A tryptophan, the only one in the site, sits amid phenylalanines, leucines and a few basic side chains on a mostly helical patch of the target, a DUF4442 domain-containing protein from Aquabacterium sp. The design aimed at this patch was a 67-residue minibinder. All the structures and binding effects here were computed, and none was measured at the bench.

Target: MSTQTASPTLRLYRRFAALPFGRWLFTRGVLFKAPYFSTIRPRLVDYREGFAQFALPDRRAVHNHLGTVHAIAMCNLAELCGALALDANTPGHLRWIPKGMTVQYLKKAQGDLLGTCEVAAEAVKPGDVVATVHVTDRNRVEVFRADITFYVSAKPARD

Starting binder: DPFDEAKRVASYIVRKALEKGDEEDAKLVTDFFVDSFIDPDGKLSDDVKKELAKMFLEANKEYVKNQ

The predicted pose of the binder on its target:
């Protein structure tokens, strides 16, 4: 049972996504506000309560010297997925900041990748909240995993 | 032109929110449009951005009133 109002970011997404090219425009707007994420040219695949999924296109600019996708590019993808997934279940009176990230390099990362994160609504409480991001290849094999710790706290009082 | 498309889409969404009396959504979409498509680099002061948002909202309120 979820009775809470959708987060501002998720409400924005839903308004845009109902229109032609809206998903692309929403993503472009998010990337303009947080431009470092644009360096991997992520494509929004799915966004809903506590869930975010982005594709990372395989481009030379994101390769390491061995021709596979760079570990730091996957960290970039993971933070984007984790932040949006957490934000989509963060109550309006709470805020969050990233505190740390632990990553595992599981297999060679080749081809377009998909980052997926789910954060249950009941997990988003004041304190440390961990969002786990799974990065998979086109064969659905997990090549990289990140555990991102966010610090969740009450918003400061106004006036 | 991506800016013109973003303006057209944001205007449409704002107008629909205003027709339903949803001032909160109208403001949310307006602020997103200003922050993301007018001032993506964050070079404008908060006061200038507030004035641009006010102008964008007022223009769309006037449009809805005159239809």
């Amino acid at each position: 049972m979820s009775t809470q109002t959708a987060s501002p970011t998720l409400r924005l997404y839903r308004r845009f996504a109902a229109l032609p090219f809206g998903r692309w425009l929403f993503t472009r707007g998010v990337l303009f506000k947080a431009p470092y994420f644009s360096t991997i040219r992520p494509r929004l695949v799915d966004y809903r309560e506590g869930f975010a999924q982005f594709a990372l296109p395989d481009r030379r600019a994101v390769h390491n010297h061995l021709g596979t996708v760079h570990a730091i590019a996957m960290c970039n993808l993971a933070e984007l997925c984790g932040a949006l997934a957490l934000d989509a279940n963060t109550p309006g009176h709470l805020r969050w900041i990233p505190k740390g990230m632990t990553v595992q390099y599981l297999k060679k990362a080749q081809g377009d990748l998909l980052g997926t994160c789910e954060v249950a609504a009941e997990a988003v409480k004041p304190g440390d909240v961990v969002a786990t991001v799974h990065v998979t290849d086109r064969n659905r094999v997990e090549v990289f995993r990140a555990d991102i710790t966010f610090y969740v706290s009450a918003k400061p009082a106004r006036d | 032109d991506p800016f013109d498309e973003a303006k057209r889409v944001a205007s449409y969404i704002v107008r629909k929110a205003l027709e339903k009396g949803d001032e909160e959504d109208a403001k949310l979409v307006t602020d997103f449009f200003v922050d993301s498509f007018i001032d993506p680099d964050g070079k404008l002061s908060d006061d200038v951005k507030k004035e641009l948002a006010k102008m964008f909202l007022e223009a769309n309120k006037e449009y809805v009133k005159n239809q």

In the starting model, the binder's first helix lay against the target's Phe16, Leu19, Trp24 and Leu25. Its second helix ran from a salt-bridging aspartate near target Arg15 to a pair of phenylalanines around target Gly29. Each variant was made from the best design so far, which I'll call the working design.

The first variant was Glu5Val/Glu24Asp. Binder Glu5 only grazed target Phe21 and Leu25, and binder Glu24 hardly reached target Arg11. The double mutation boosted predicted affinity and became the working design. Val5 and Asp24 made only marginal contact themselves, but binder Asp22 gained a salt bridge to target Arg15. That may have helped, though neither replacement could be credited separately.

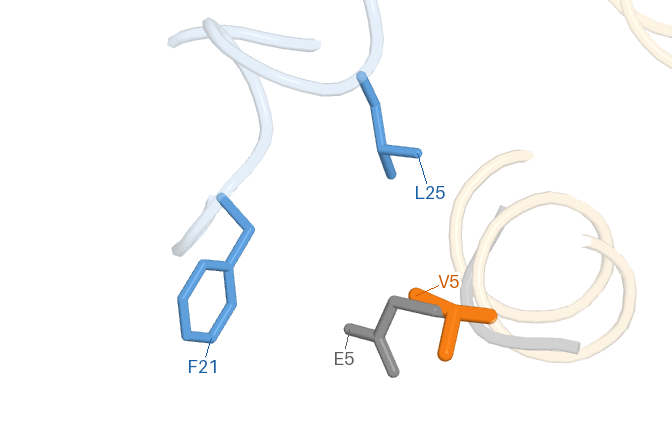
Glu5Val near target Phe21 and Leu25, with the old side chain gray, the new one orange and target residues blue. Throughout, dashed lines are the polar contacts of just the one model drawn; the text follows the consensus of the predictions, so the two can differ.

Next came Ile13Met, in the first helix, where the isoleucine rested on target Arg15, Phe16 and Leu19. The Met13 form was predicted to grip the target far more tightly, and it was carried forward. The binder shifted, with Met13 keeping Phe16 and Leu19 while reaching Phe21 and Leu25. Binder Phe3, Val5 and Val9 found new partners in target Phe32, Trp24 and Phe21, respectively. Methionine's long, flexible, unbranched chain probably fitted among these hydrophobic residues in a way isoleucine could not.

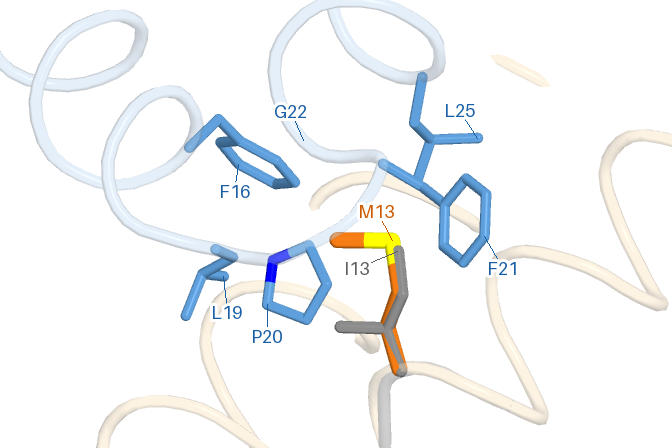
Ile13Met among target Phe16, Leu19, Phe21 and Leu25, with the old binder laid onto the new pose.

Phe37Tyr/Pro40Ala changed the second helix and the loop after it. Binder Phe37 packed against target Leu25, Arg28, Gly29 and Phe32, while Pro40 lay on target Phe32 and Lys33. When both replacements went in, computed affinity fell sharply, and no dependable model of the complex emerged. A buried tyrosine hydroxyl or the loss of the proline ring could each have been responsible.

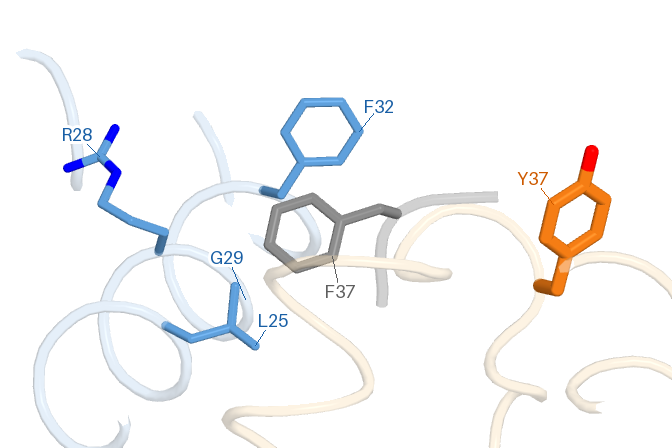
Phe37Tyr beside target Leu25, Arg28, Gly29 and Phe32, with the variant laid onto the earlier pose.

In Ser36Asn/Pro40Gly, the same proline was replaced along with a serine that touched target Gly29 and Lys33. This variant was expected to bind much less tightly than the working design. Its placement was uncertain, so I can only suggest that asparagine crowded the close approach to Gly29, or that glycine left the loop too floppy.

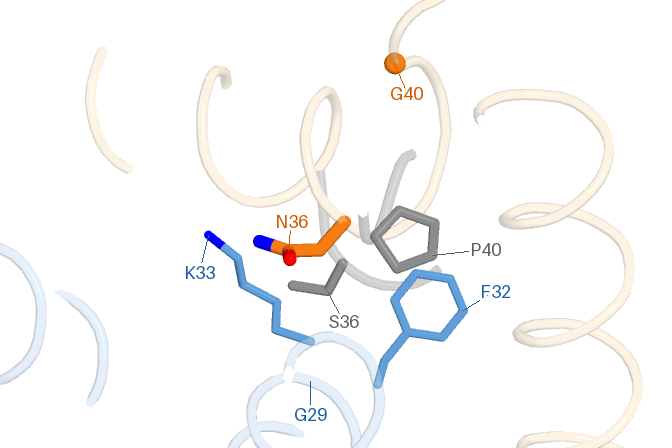
Ser36Asn/Pro40Gly near target Gly29, Phe32 and Lys33.

Met13Leu/Asp22Asn altered the methionine lying on target Phe16, Leu19, Phe21 and Leu25, plus a loop aspartate that by now had no steady partner. Carrying this pair, the binder was badly impaired in predicted binding. Leu13 touched Arg15, Phe16 and Leu19, as isoleucine had, and Asn22 merely brushed Arg15. The binder slid back toward its earlier arrangement and lost the contacts that Phe3, Val5 and Val9 had gained. Leucine's shorter reach was a likely cause, although the lost charge could have contributed.

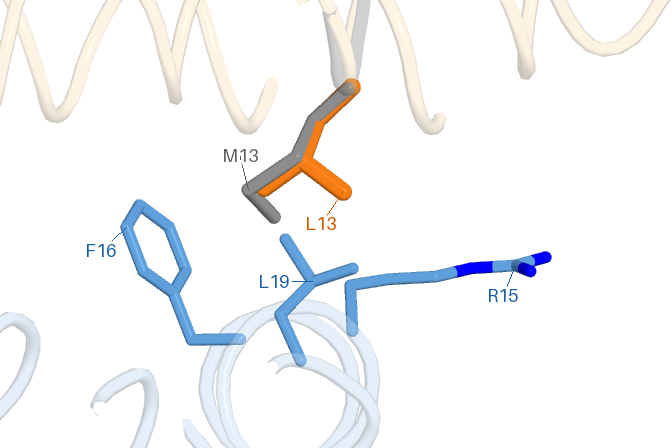
Met13Leu by target Arg15, Phe16 and Leu19, with the old binder laid onto the new pose.

Met13Ile/Pro40Asp put the original isoleucine into the methionine's hydrophobic cluster and an acid where the proline met target Phe32 and Lys33. The calculations indicated that this strongly disfavored complex formation, and they gave no reliable binding geometry. Isoleucine had already looked inferior to methionine, but it had supported a defined complex, so the aspartate probably did further harm.

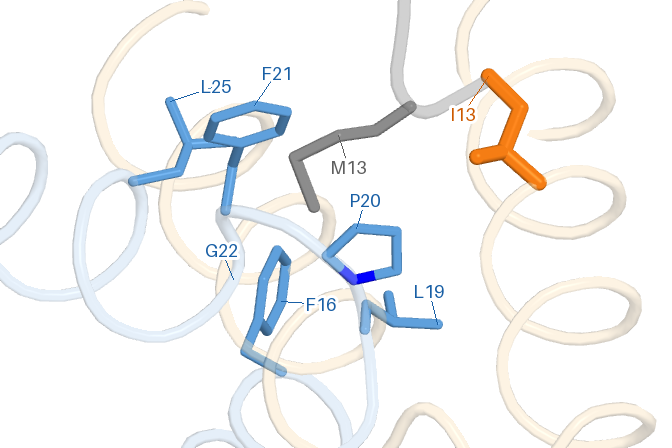
Met13Ile among target Phe16, Leu19, Phe21 and Leu25, with the variant laid onto the earlier pose.

Val5Tyr/Pro40Met enlarged two binder residues, the valine against target Trp24 and the proline against target Phe32 and Lys33. The mutations severely compromised predicted affinity. With no trustworthy complex to inspect, I couldn't tell whether tyrosine was too bulky beside the tryptophan or methionine was a poor stand-in for a rigid ring.

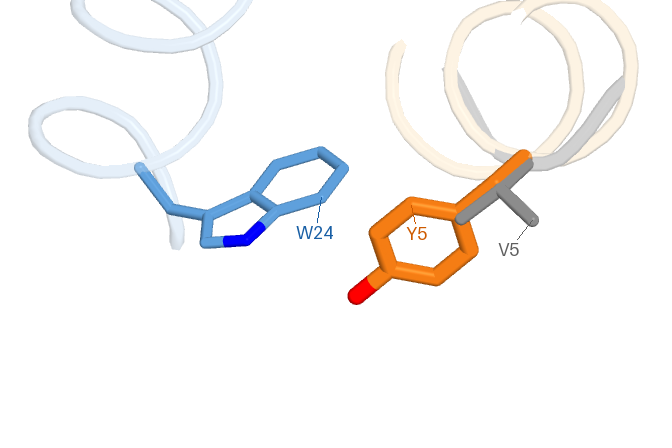
Val5Tyr next to target Trp24, with the variant laid onto the earlier pose.

Pro40Asn then changed that loop position alone, removing the ring from target Phe32 and Lys33. The Asn40 form was computed to hold the target far less tightly and could not be placed with confidence. So replacing this proline was enough to do the damage. Proline both restricts the backbone and offers a nonpolar face to an aromatic neighbour, and asparagine presumably supplied neither benefit.

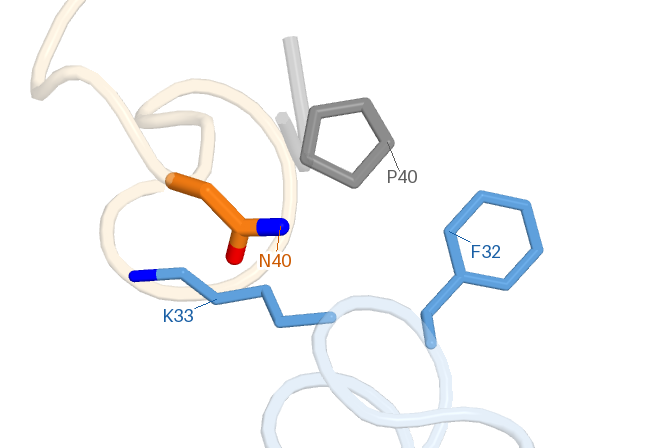
Pro40Asn near target Phe32 and Lys33, with the variant laid onto the earlier pose.

Phe32Ile/Phe37Val replaced both aromatics of the binder's second helix. Binder Phe32 nestled among target Leu12, Phe16, Leu25, Phe26 and Gly29, and binder Phe37 covered the stretch from target Leu25 to target Phe32. With these replacements in, modelled affinity dropped steeply and the docking became uncertain. Glycine has no side chain, so Gly29 leaves room for flat rings to lie close to the target helix. Smaller, beta-branched residues probably left that space unfilled.

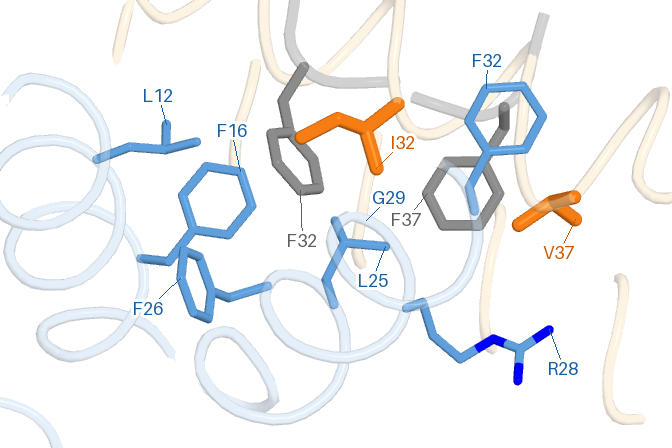
Phe32Ile/Phe37Val facing target Leu12, Phe16, Leu25, Gly29 and Phe32.

Tyr12Met/Phe32Val took the binder's Phe32 out of the same pocket and replaced a tyrosine resting on target Phe21. This variant was predicted to bind far more weakly than the working design, with no credible arrangement on the target. That fitted a need for a large ring at binder position 32, though the loss of Tyr12 prevented a clean attribution.

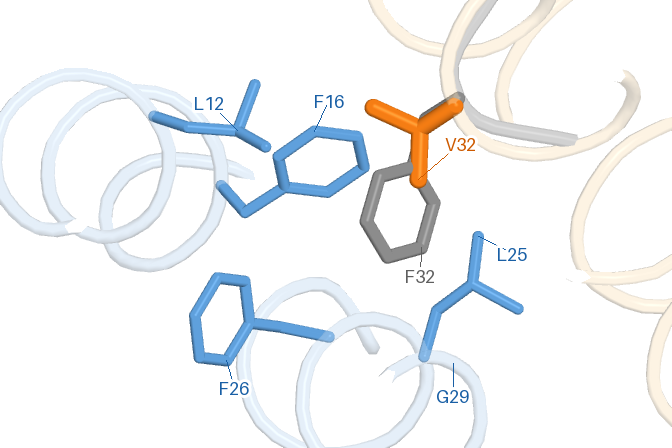
Phe32Val facing target Leu12, Phe16, Leu25, Phe26 and Gly29, with the variant laid onto the earlier pose.

Leu28Gln was a single replacement in the second helix, where the leucine leaned on target Arg15 and Phe16. Carrying it, the binder was greatly impaired in computed binding, and the model no longer settled on a convincing complex. Glutamine is similar in size, so the likely trouble was a polar amide against a phenyl ring and the hydrocarbon stem of an arginine.

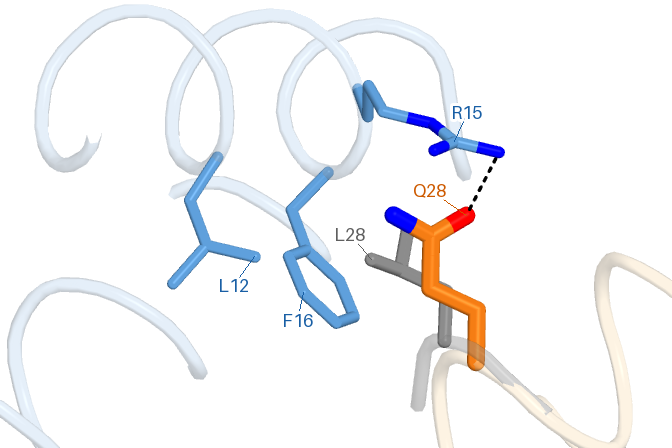
Leu28Gln near target Leu12, Arg15 and Phe16.

Met13Val shortened the side chain spanning target Phe16, Leu19, Phe21 and Leu25. According to the calculations, it heavily disfavored the complex. Val13 reached only Arg15 and Phe16, and the binder moved much as it had with leucine, giving up the same first-helix contacts. Isoleucine, leucine and valine had now all gone with that arrangement, suggesting that length and shape mattered here as well as hydrophobicity.

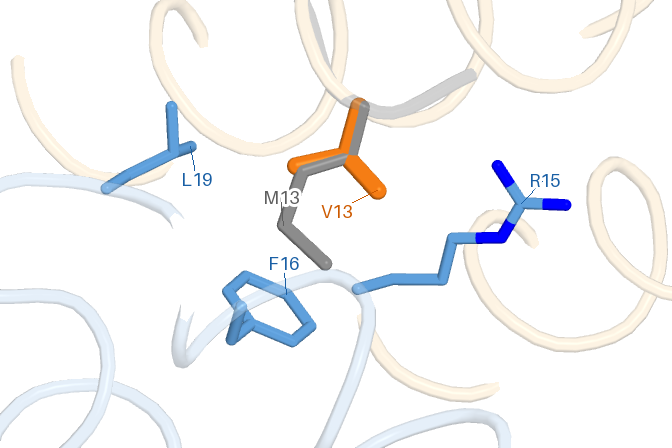
Met13Val by target Arg15, Phe16 and Leu19, with the old binder laid onto the new pose.

Val5Glu/Ser36Ala restored the starting glutamate where valine touched target Trp24, and trimmed the serine against target Gly29 and Lys33. The pair raised predicted affinity and became the working design. Glu5 still packed on Trp24, Ala36 sat on Gly29, and binder Asp35 gained a salt bridge to Lys33. A small, helix-favoring methyl group plausibly suited the tight spot over the glycine, but the two replacements were not tested apart. Valine, at least, was dispensable at position 5.

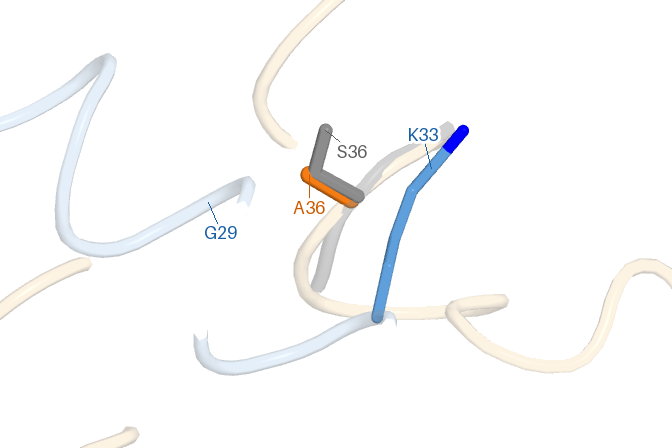
Ser36Ala beside target Gly29 and Lys33.

Met13Asn/Pro40Ile changed the methionine, whose contacts now included target Gly22, and the proline on target Phe32 and Lys33. This form was modelled as gripping the target less tightly. Asn13 traded the hydrophobic packing for a hydrogen bond to the backbone of target Pro20. Ile40 kept contact with Phe32, but the Asp35 salt bridge was lost. The new hydrogen bond and isoleucine's nonpolar contact may explain why the setback was milder than with earlier replacements at these positions.

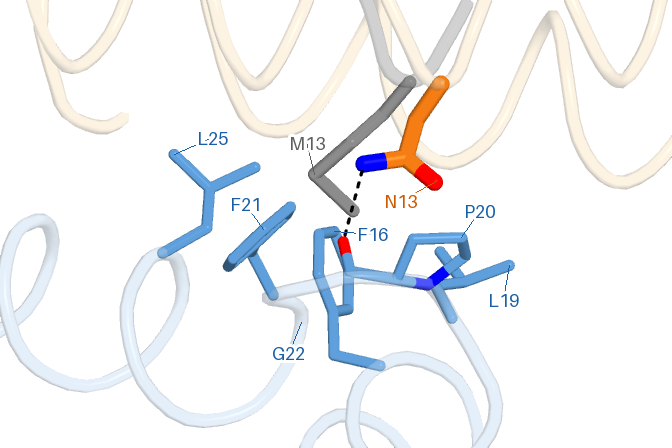
Met13Asn among target Phe16, Leu19, Pro20, Phe21 and Leu25.

Pro40Lys put a long, positive side chain in place of the ring touching target Phe32 and Lys33. When it went into the binder, predicted affinity plunged. Lys40 found no stable partner, and the first helix lost its contacts with target Phe21, Trp24 and Phe32. Repulsion from Lys33 may have added to the cost of losing the proline, and the distant changes suggested that this loop helped seat the whole binder.

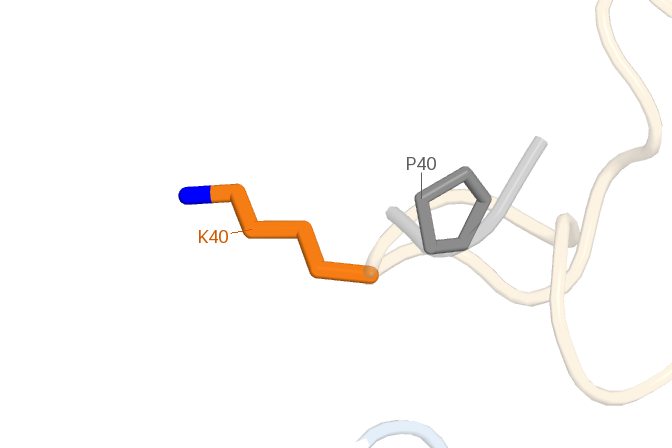
Pro40Lys, with the old binder laid onto the new pose and no target residue close enough to be drawn.

Asp24Asn removed a charge from a second-helix residue that only skimmed target Arg15. The variant was expected to bind about as well as the working design, which stayed unchanged. Asn24 was just as peripheral, so the charge apparently contributed little.

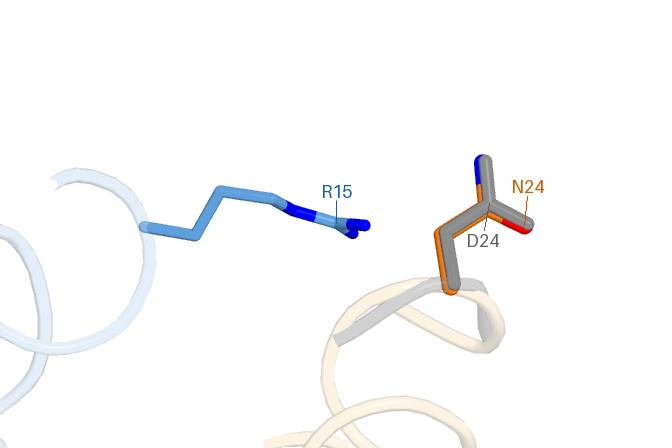
Asp24Asn near target Arg15.

Ala36Val/Pro40Glu enlarged the alanine over target Gly29 and put an acid in place of the proline on target Phe32 and Lys33. With both, the binder was far poorer in predicted binding and had no well-defined position. Valine may have been too wide for the gap, but the loss of proline could have accounted for the result by itself.

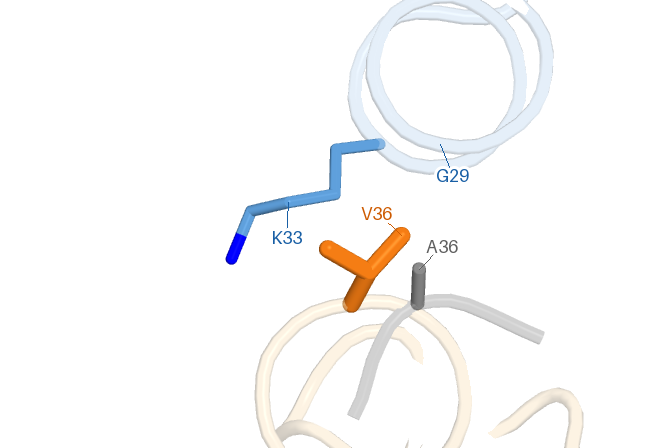
Ala36Val beside target Gly29 and Lys33.

Glu5Asp shortened the binder side chain lying on target Trp24. The calculations indicated that it was roughly neutral toward complex formation, and Glu5 was kept. Asp5 scarcely reached the tryptophan, which suggested that this particular contact was worth little.

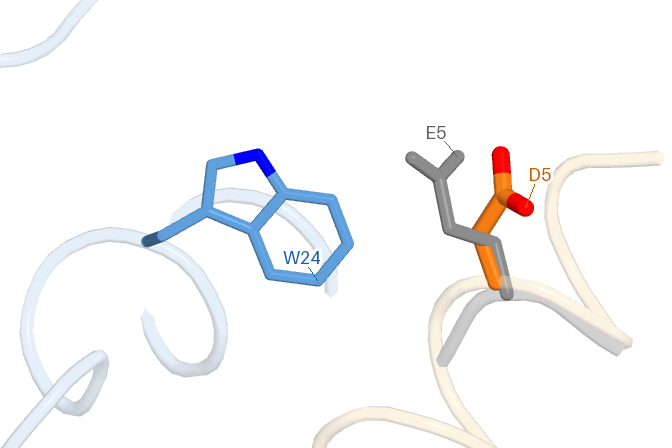
Glu5Asp next to target Trp24.

The best design overall was therefore the one produced by Val5Glu/Ser36Ala, differing from the start by Ile13Met/Glu24Asp/Ser36Ala. It was predicted to bind far better than the starting binder, with a confidently modelled interface.

Final binder: DPFDEAKRVASYMVRKALEKGDEDDAKLVTDFFVDAFIDPDGKLSDDVKKELAKMFLEANKEYVKNQ

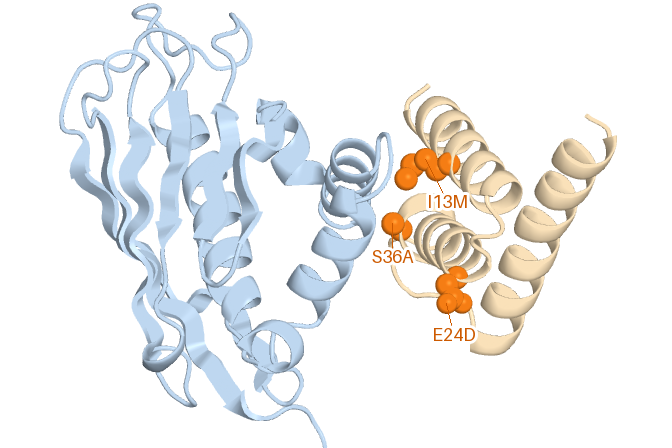
The whole final complex, with the target pale blue, the binder pale orange and the side chains that differ from the start shown as orange spheres.

For this target, the predictions favor a long, flexible hydrophobe at binder position 13, where methionine reached across target Phe16, Leu19, Phe21 and Leu25. They also favor leucine at 28 against target Arg15 and Phe16, and proline at 40 against target Phe32 and Lys33. Around target Gly29, the preferred arrangement was a small residue at binder position 36 between phenylalanines at 32 and 37, though that evidence came only from paired replacements.

Binder Asp25 and Asp35 supplied modelled salt bridges to target Arg15 and Lys33 but were never varied, while positions 5 and 24 tolerated conservative changes. The predictions argue against shorter or branched residues at 13, a polar group at 28 and any of the tested replacements for Pro40, and more tentatively against shrinking the two phenylalanines or adding bulk over the glycine.